# Mutations of a minibinder against a DUF5675 domain-containing protein

The target was a DUF5675 domain-containing protein.

Target sequence: MDLRVKRLEFSDDSTIGELSVDGEFECYTLEDKVRPVKIKGKTAIFAGQYEVVINFSQRFQKTLPLLLNVPSFEGVRIHPGNISANTEGCILVGDTKGVNFIGQSRVAFDRLFQKMKAAAETQKIFIEIE

Starting binder: QLEEEKRRVLREEVALMAENAGLMSPQVRRNFESHIKMAERIPSLAVKRSFYRDMVEGVRQLRAAQ

Here is the predicted structure of the unmutated complex.
Amino acid sequence: MDLRVKRLEFSDDSTIGELSVDGEFECYTLEDKVRPVKIKGKTAIFAGQYEVVINFSQRFQKTLPLLLNVPSFEGVRIHPGNISANTEGCILVGDTKGVNFIGQSRVAFDRLFQKMKAAAETQKIFIEIE
Amino acid sequence: QLEEEKRRVLREEVALMAENAGLMSPQVRRNFESHIKMAERIPSLAVKRSFYRDMVEGVRQLRAAQ
């Protein structure tokens, strides 16, 4: 399964993009501000390809997707949320977008997570951040 | 005048990277190059300048790690 995040709207607060699953549009994304290095404050993860596994998060007390081997970051997950303040380097997903905001996040996440759980039974999952 | 200021920000970003290339691993160089490409597409001059300030701070961190 190949996830792809295309970063589209860049602001001083957040980065809004589009997530596709195997080449088909799934939902919008929200990340922290893109910076060239991890700087004091909240920073989006660097562009690249990361393997994704599904395991238990002690921080969130639930099973979530986890991005592996993210340079300078630990515990980078895909999870529900609406604004950049909800995460440090994580990728939030949603079905609607606004200024530095995504909505319908629980619905979008649950739909994506079901697809990811099914795929993980038979194959590896990768995410490309562009 | 506004478009000239945007072009000046781009030139300053390119110059900053060139002046500090010796401090950059291949991965760090790719991160800075990608950052410039993203910043070039931003329509707001204020946000472009904010992205440039992040490059300045990034270089400061690289120098401090010497």
């Amino acid at each position: 399964m190949d996830l792809r995040v295309k970063r589209l709207e860049f602001s001083d607060d957040s980065t809004i993009g589009e997530l596709s699953v195997d080449g088909e549009f799934e939902c919008y994304t929200l990340e922290d501000k893109v910076r060239p290095v991890k700087i004091k404050g909240k920073t989006a993860i660097f562009a690249g390809q990361y393997e994704v596994v599904i395991n238990f998060s002690q921080r969130f007390q639930k099973t979530l997707p986890l991005l592996l081997n993210v340079p300078s970051f630990e515990g980078v997950r895909i999870h529900p949320g609406n604004i950049s303040a909800n995460t440090e380097g994580c990728i939030l997903v949603g079905d609607t977008k606004g200024v530095n905001f995504i909505g319908q996040s629980r619905v979008a996440f649950d739909r994506l997570f079901q697809k990811m759980k099914a795929a993980a039974e038979t194959q590896k999952i990768f995410i490309e951040i562009e | 005048q506004l478009e000239e200021e945007k072009r000046r920000v781009l030139r300053e970003e390119v110059a900053l990277m060139a002046e500090n290339a010796g401090l950059m691993s291949p991965q760090v160089r790719r991160n800075f190059e990608s950052h410039i490409k993203m910043a070039e597409r931003i329509p707001s001059l204020a946000v472009k300048r904010s992205f440039y300030r992040d490059m300045v701070e990034g270089v400061r961190q690289l120098r401090a790690a010497q």

All structures and binding outcomes were computed, and none was measured.

## p.Asp54Trp

With p.Asp54Trp, predicted affinity fell sharply below that of the starting binder, which remained the template for further mutation. Asp54, in binder helix 3, had formed salt bridges with target Lys33 and Arg35 and packed against Arg35 and Ile39. The mutant could not be placed reliably, perhaps because the indole was too bulky.

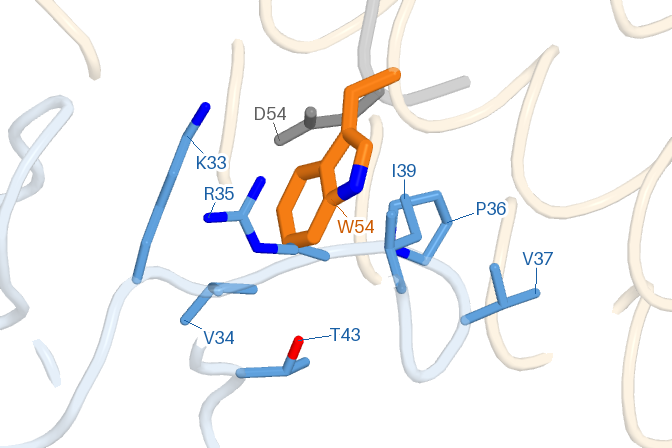
p.Asp54Trp overlaid on the template's pose, with the old side chain gray, the new one orange, and target residues including Lys33, Arg35 and Ile39 blue. Dashes in these pictures mark polar contacts in a single prediction; the text counts only contacts that most of the models share.

## p.Phe51Leu

The helix 3 mutation p.Phe51Leu was predicted to destabilize the complex severely. The binder's ring had rested against target Phe10 and Lys33, and with leucine no convincing binding mode emerged. Hydrophobicity alone apparently could not replace a broad aromatic face.

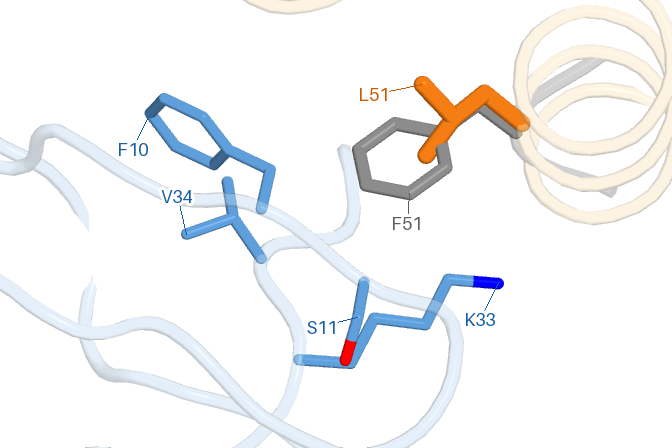
p.Phe51Leu beside target Phe10 and Lys33.

## p.Met38Tyr and p.Asp54Ile

Combining p.Met38Tyr with p.Asp54Ile made predicted affinity fall steeply. In binder helix 2, a rigid phenol replaced the flexible methionine lying against target Phe10 and Val34, while isoleucine removed the salt-bridging group at position 54. The mutant's placement was uncertain, and neither mutation could be blamed separately.

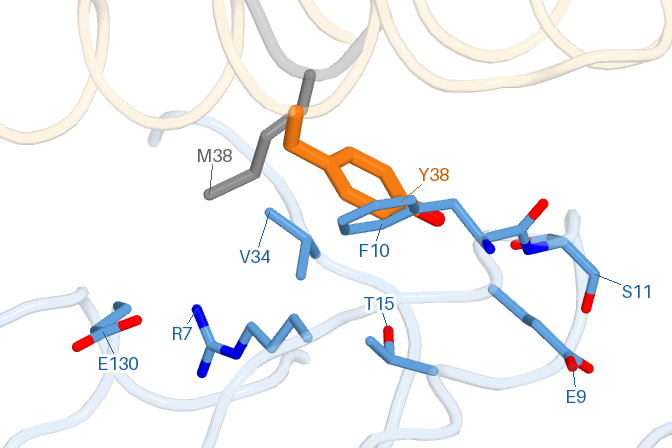
p.Met38Tyr overlaid on the template's pose near target Phe10 and Val34.

## p.Ser50Glu

For p.Ser50Glu, the prediction was strong destabilization. Ser50, in binder helix 3, had hydrogen-bonded to target Asp12 and Lys33. Glutamate might have suited the lysine, but its length and possible repulsion from Asp12 could explain why no dependable complex was modeled.

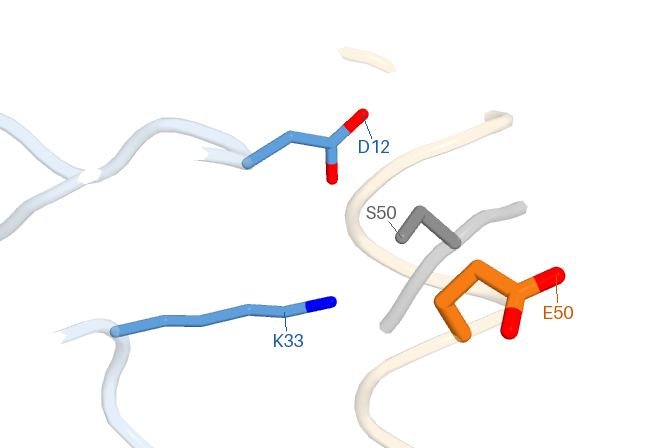
p.Ser50Glu beside target Asp12 and Lys33.

## p.Asp54Asn

Under p.Asp54Asn, predicted affinity fell far below the template's. Asparagine kept roughly the shape of aspartate but could not form its salt bridges with target Lys33 and Arg35. The amide seemingly offered nothing in compensation, and the binder's position was unresolved.

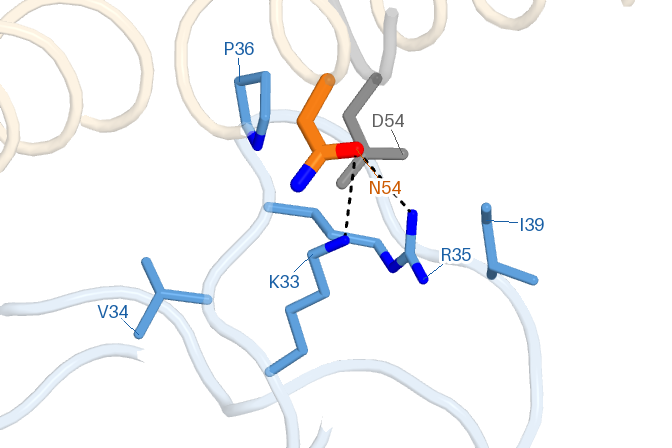
p.Asp54Asn beside target Lys33 and Arg35.

## p.Asp54Ser and p.Gly58Arg

Together, p.Asp54Ser and p.Gly58Arg were predicted to destabilize the complex greatly. Serine gave up the salt bridges, while arginine replaced a helix 3 glycine that had only grazed target Val37 and Ile39. Lost pairing, new crowding or both may have prevented a credible fit.

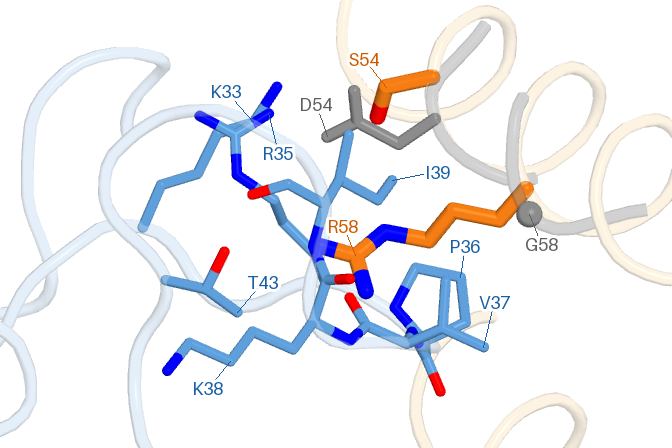
p.Asp54Ser and p.Gly58Arg overlaid on the template's pose near target Lys33, Arg35, Val37 and Ile39.

## p.Met38Leu

With p.Met38Leu, predicted affinity rose, and this mutant became the template. Leucine packed against target Phe10 and Val34 just as methionine had, so the contacts did not explain the gain. A less flexible side chain may have filled the same hydrophobic patch at a lower entropic cost.

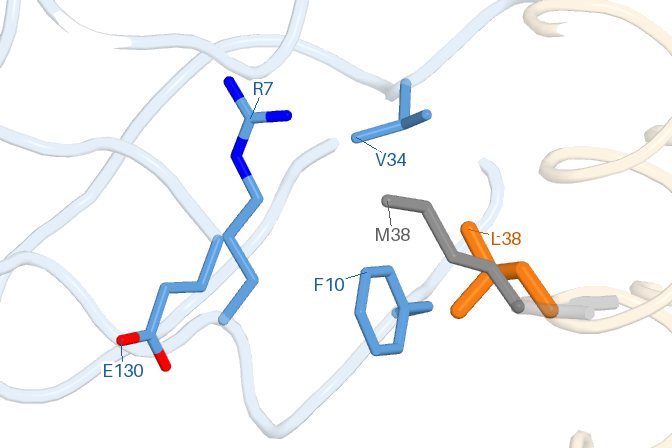
p.Met38Leu beside target Phe10 and Val34.

## p.Phe51Glu and p.Gln61Ile

The helix 3 pair p.Phe51Glu and p.Gln61Ile brought a large fall in predicted affinity. In the template, Phe51 lay against target Lys33, and Gln61 brushed target Val37, Lys38 and Ile39. The mutant had no well-defined binding mode. Trading a ring for a charge was the likelier cause, although it was not isolated.

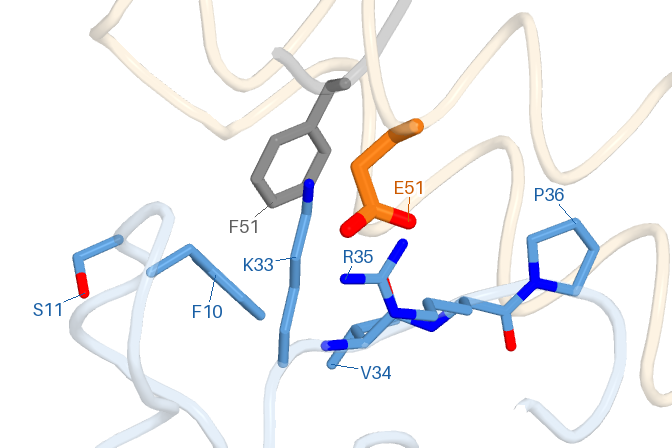
p.Phe51Glu near target Phe10 and Lys33.

## p.Glu57Asn and p.Gln61Ser

When p.Glu57Asn and p.Gln61Ser were combined, predicted affinity fell. Neither shortened helix 3 side chain kept a steady contact, whereas binder Glu57 had packed against target Ile39 and Gln61 had skirted the same loop. Binder Asp54 also lost touch with Ile39, suggesting a looser hold on this edge of the site.

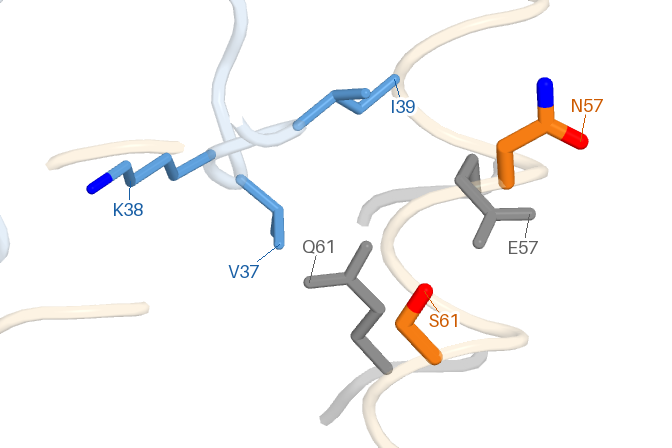
p.Glu57Asn and p.Gln61Ser near target Val37, Lys38 and Ile39.

## p.Val47Phe

The p.Val47Phe mutation was predicted to destabilize the complex markedly. Val47, in binder helix 3, had sat against target Ser11. The mutant could not be positioned with confidence, possibly because a phenyl ring needed more room than the site offered.

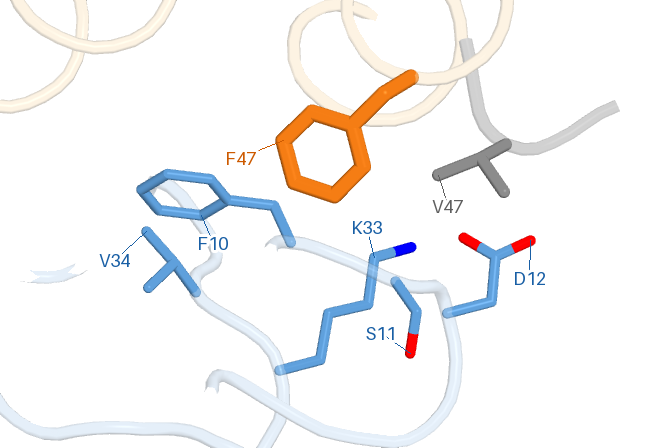
p.Val47Phe near target Phe10, Ser11 and Asp12.

## p.Phe32Ala and p.Asp54Glu

In the mutant carrying p.Phe32Ala and p.Asp54Glu, predicted affinity fell heavily. Alanine removed the helix 2 ring that had covered target Pro36 and Val37, while glutamate kept the charge facing target Lys33 and Arg35 but extended its reach. No trustworthy arrangement emerged, and either change could have been responsible.

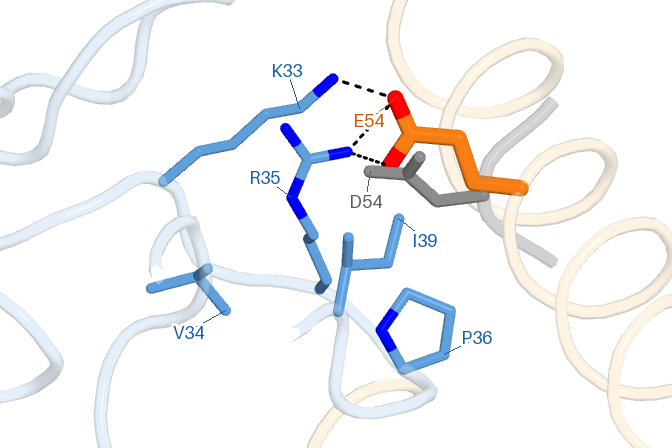
p.Asp54Glu beside target Lys33 and Arg35.

## p.Glu13Met and p.Asp54Thr

With p.Glu13Met and p.Asp54Thr, predicted affinity rose greatly, and both joined Leu38 in the template. Position 13, in binder helix 1, had no steady target contact before or after. Thr54 exchanged the salt bridges for a hydrogen bond to target Lys33 and packing against Lys33 and Arg35, which plausibly suited its hydroxyl and methyl groups.

Elsewhere, binder Gln27 gained contact with target Pro71, and binder Arg41 with target Lys6 despite their like charges. Binder His35, Val47 and Ser50 lost contacts with target Arg35, Ser11 and Asp12, respectively. The interface appeared to have shifted, and neither mutation could be credited alone.

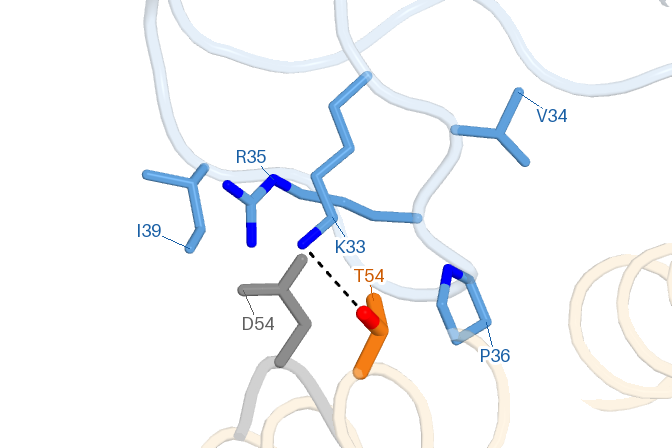
p.Asp54Thr beside target Lys33 and Arg35.

## p.Val47Thr and p.Val56Ile

The mutations p.Val47Thr and p.Val56Ile left predicted affinity about level and were not retained. Binder Val47 now lay against target Phe10, and the similarly shaped threonine preserved that contact. Position 56, also in helix 3, made no lasting target contact with either side chain.

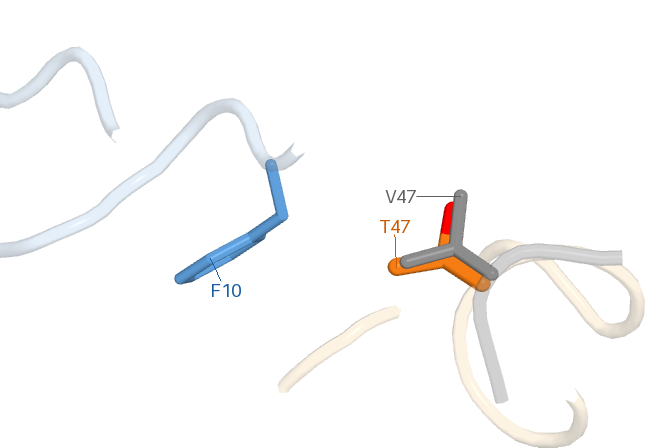
p.Val47Thr beside target Phe10.

## p.Gln1Asn

After p.Gln1Asn, predicted affinity was essentially unchanged, and the template stood. Neither amide at the binder's N-terminus engaged the target consistently.

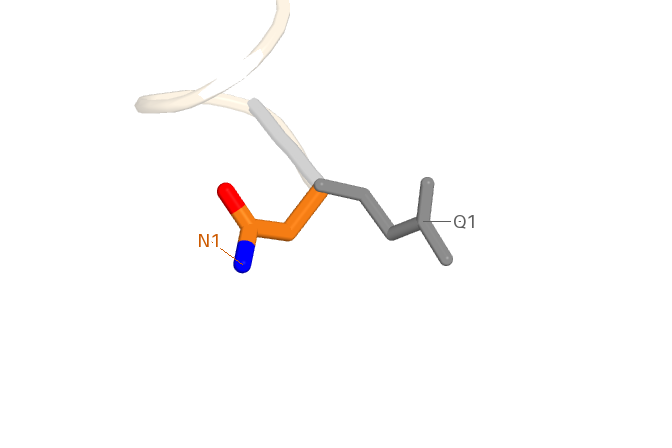
p.Gln1Asn, with no target residue close enough to be drawn.

## p.Phe32Tyr

Introducing p.Phe32Tyr was predicted to destabilize the complex substantially. Tyrosine still covered target Pro36 and Val37, while binder His35 regained target Arg35 and binder Thr54 stopped packing against target Lys33. These modest changes did not readily explain so large a loss, though burying the added hydroxyl may have been costly.

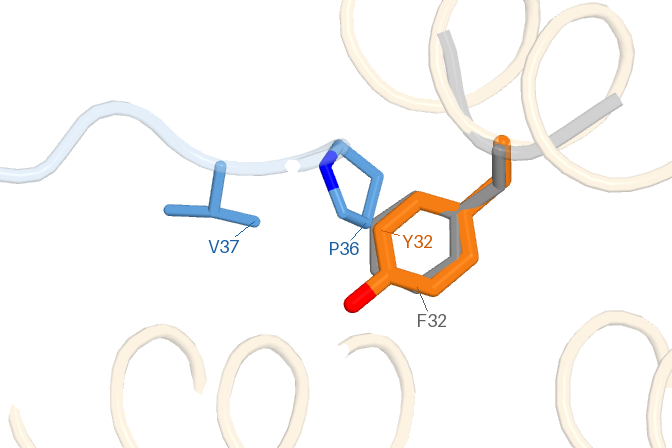
p.Phe32Tyr beside target Pro36 and Val37.

## p.His35Ile

The helix 2 mutation p.His35Ile made little difference to predicted affinity and was not kept. Histidine had touched target Pro36, and isoleucine reached Val34 and Arg35 as well. Binder Asn31 gained a hydrogen bond to the Pro36 backbone, but binder Leu38 lost Val34, so gains and losses may have canceled.

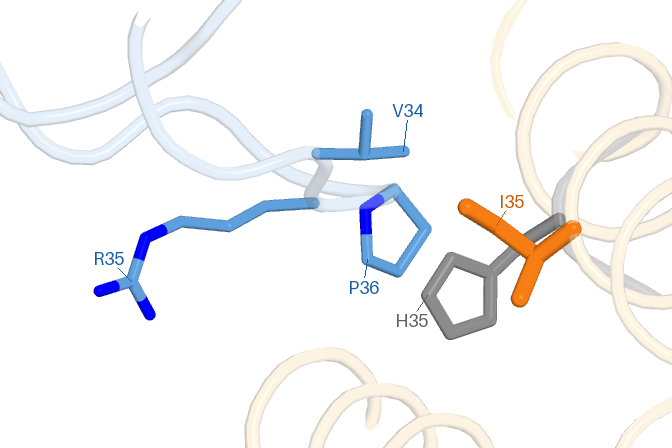
p.His35Ile beside target Val34, Arg35 and Pro36.

## p.Gly58Trp

With p.Gly58Trp, predicted affinity fell drastically. Binder Gly58 had made only glancing contact with target Val37, and the mutant had no reliable bound position. As the earlier arginine mutant had hinted, helix 3 may have passed too close to the target here to admit a large side chain.

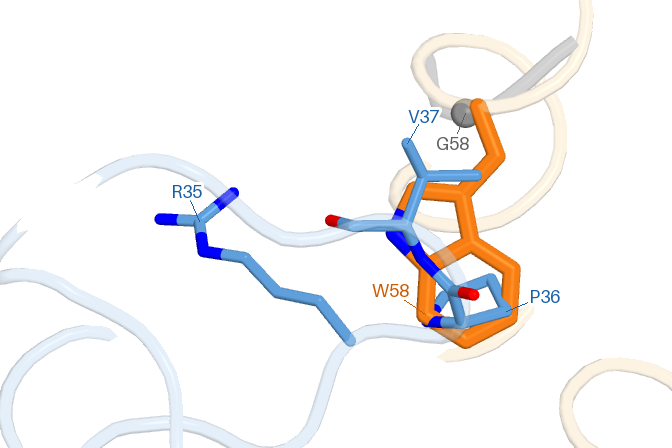
p.Gly58Trp overlaid on the template's pose near target Arg35, Pro36 and Val37.

## The final template: p.Glu13Met, p.Met38Leu and p.Asp54Thr

The best design carried these three mutations, with a confidently modeled interface and a predicted affinity far above the starting binder's.

Final binder: QLEEEKRRVLREMVALMAENAGLMSPQVRRNFESHIKLAERIPSLAVKRSFYRTMVEGVRQLRAAQ

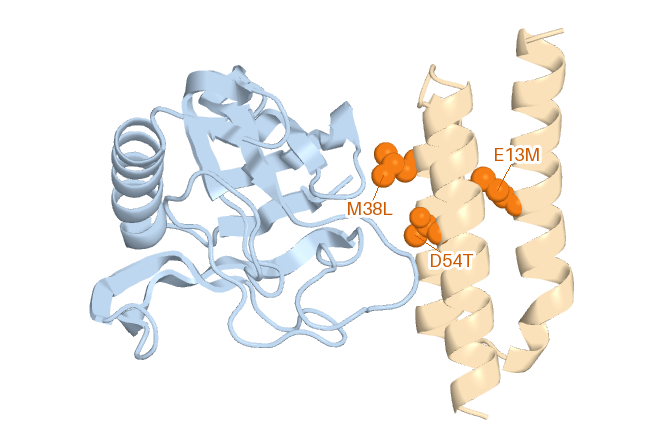
The final complex, with the target pale blue, the binder pale orange, and the side chains of binder Met13, Leu38 and Thr54 as orange spheres.

The predictions favored hydrophobic coverage of target Phe10 and of the target loop from Lys33 to Ile39. Binder Leu38, Ile42, Val47 and Phe51 gathered around Phe10, with leucine preferred to methionine at 38, phenylalanine to leucine at 51, and a small branched residue suiting 47. Binder Phe32 covered target Pro36 and Val37, while neighboring position 35 accepted histidine or isoleucine.

Facing target Lys33 and Arg35, compact, polar Thr54 fared best, though it was tried only with Met13. Long polar side chains appeared preferable at binder positions 57 and 61. In the final model, Glu57 formed a salt bridge with target Arg35, and Gln61 packed against target Val37 and Ile39 and hydrogen-bonded to the Lys38 backbone.

The predictions disfavored bulky rings at binder positions 47, 54 and 58, glutamate at 50, and even the conservative substitutions of tyrosine at 32 and asparagine at 54.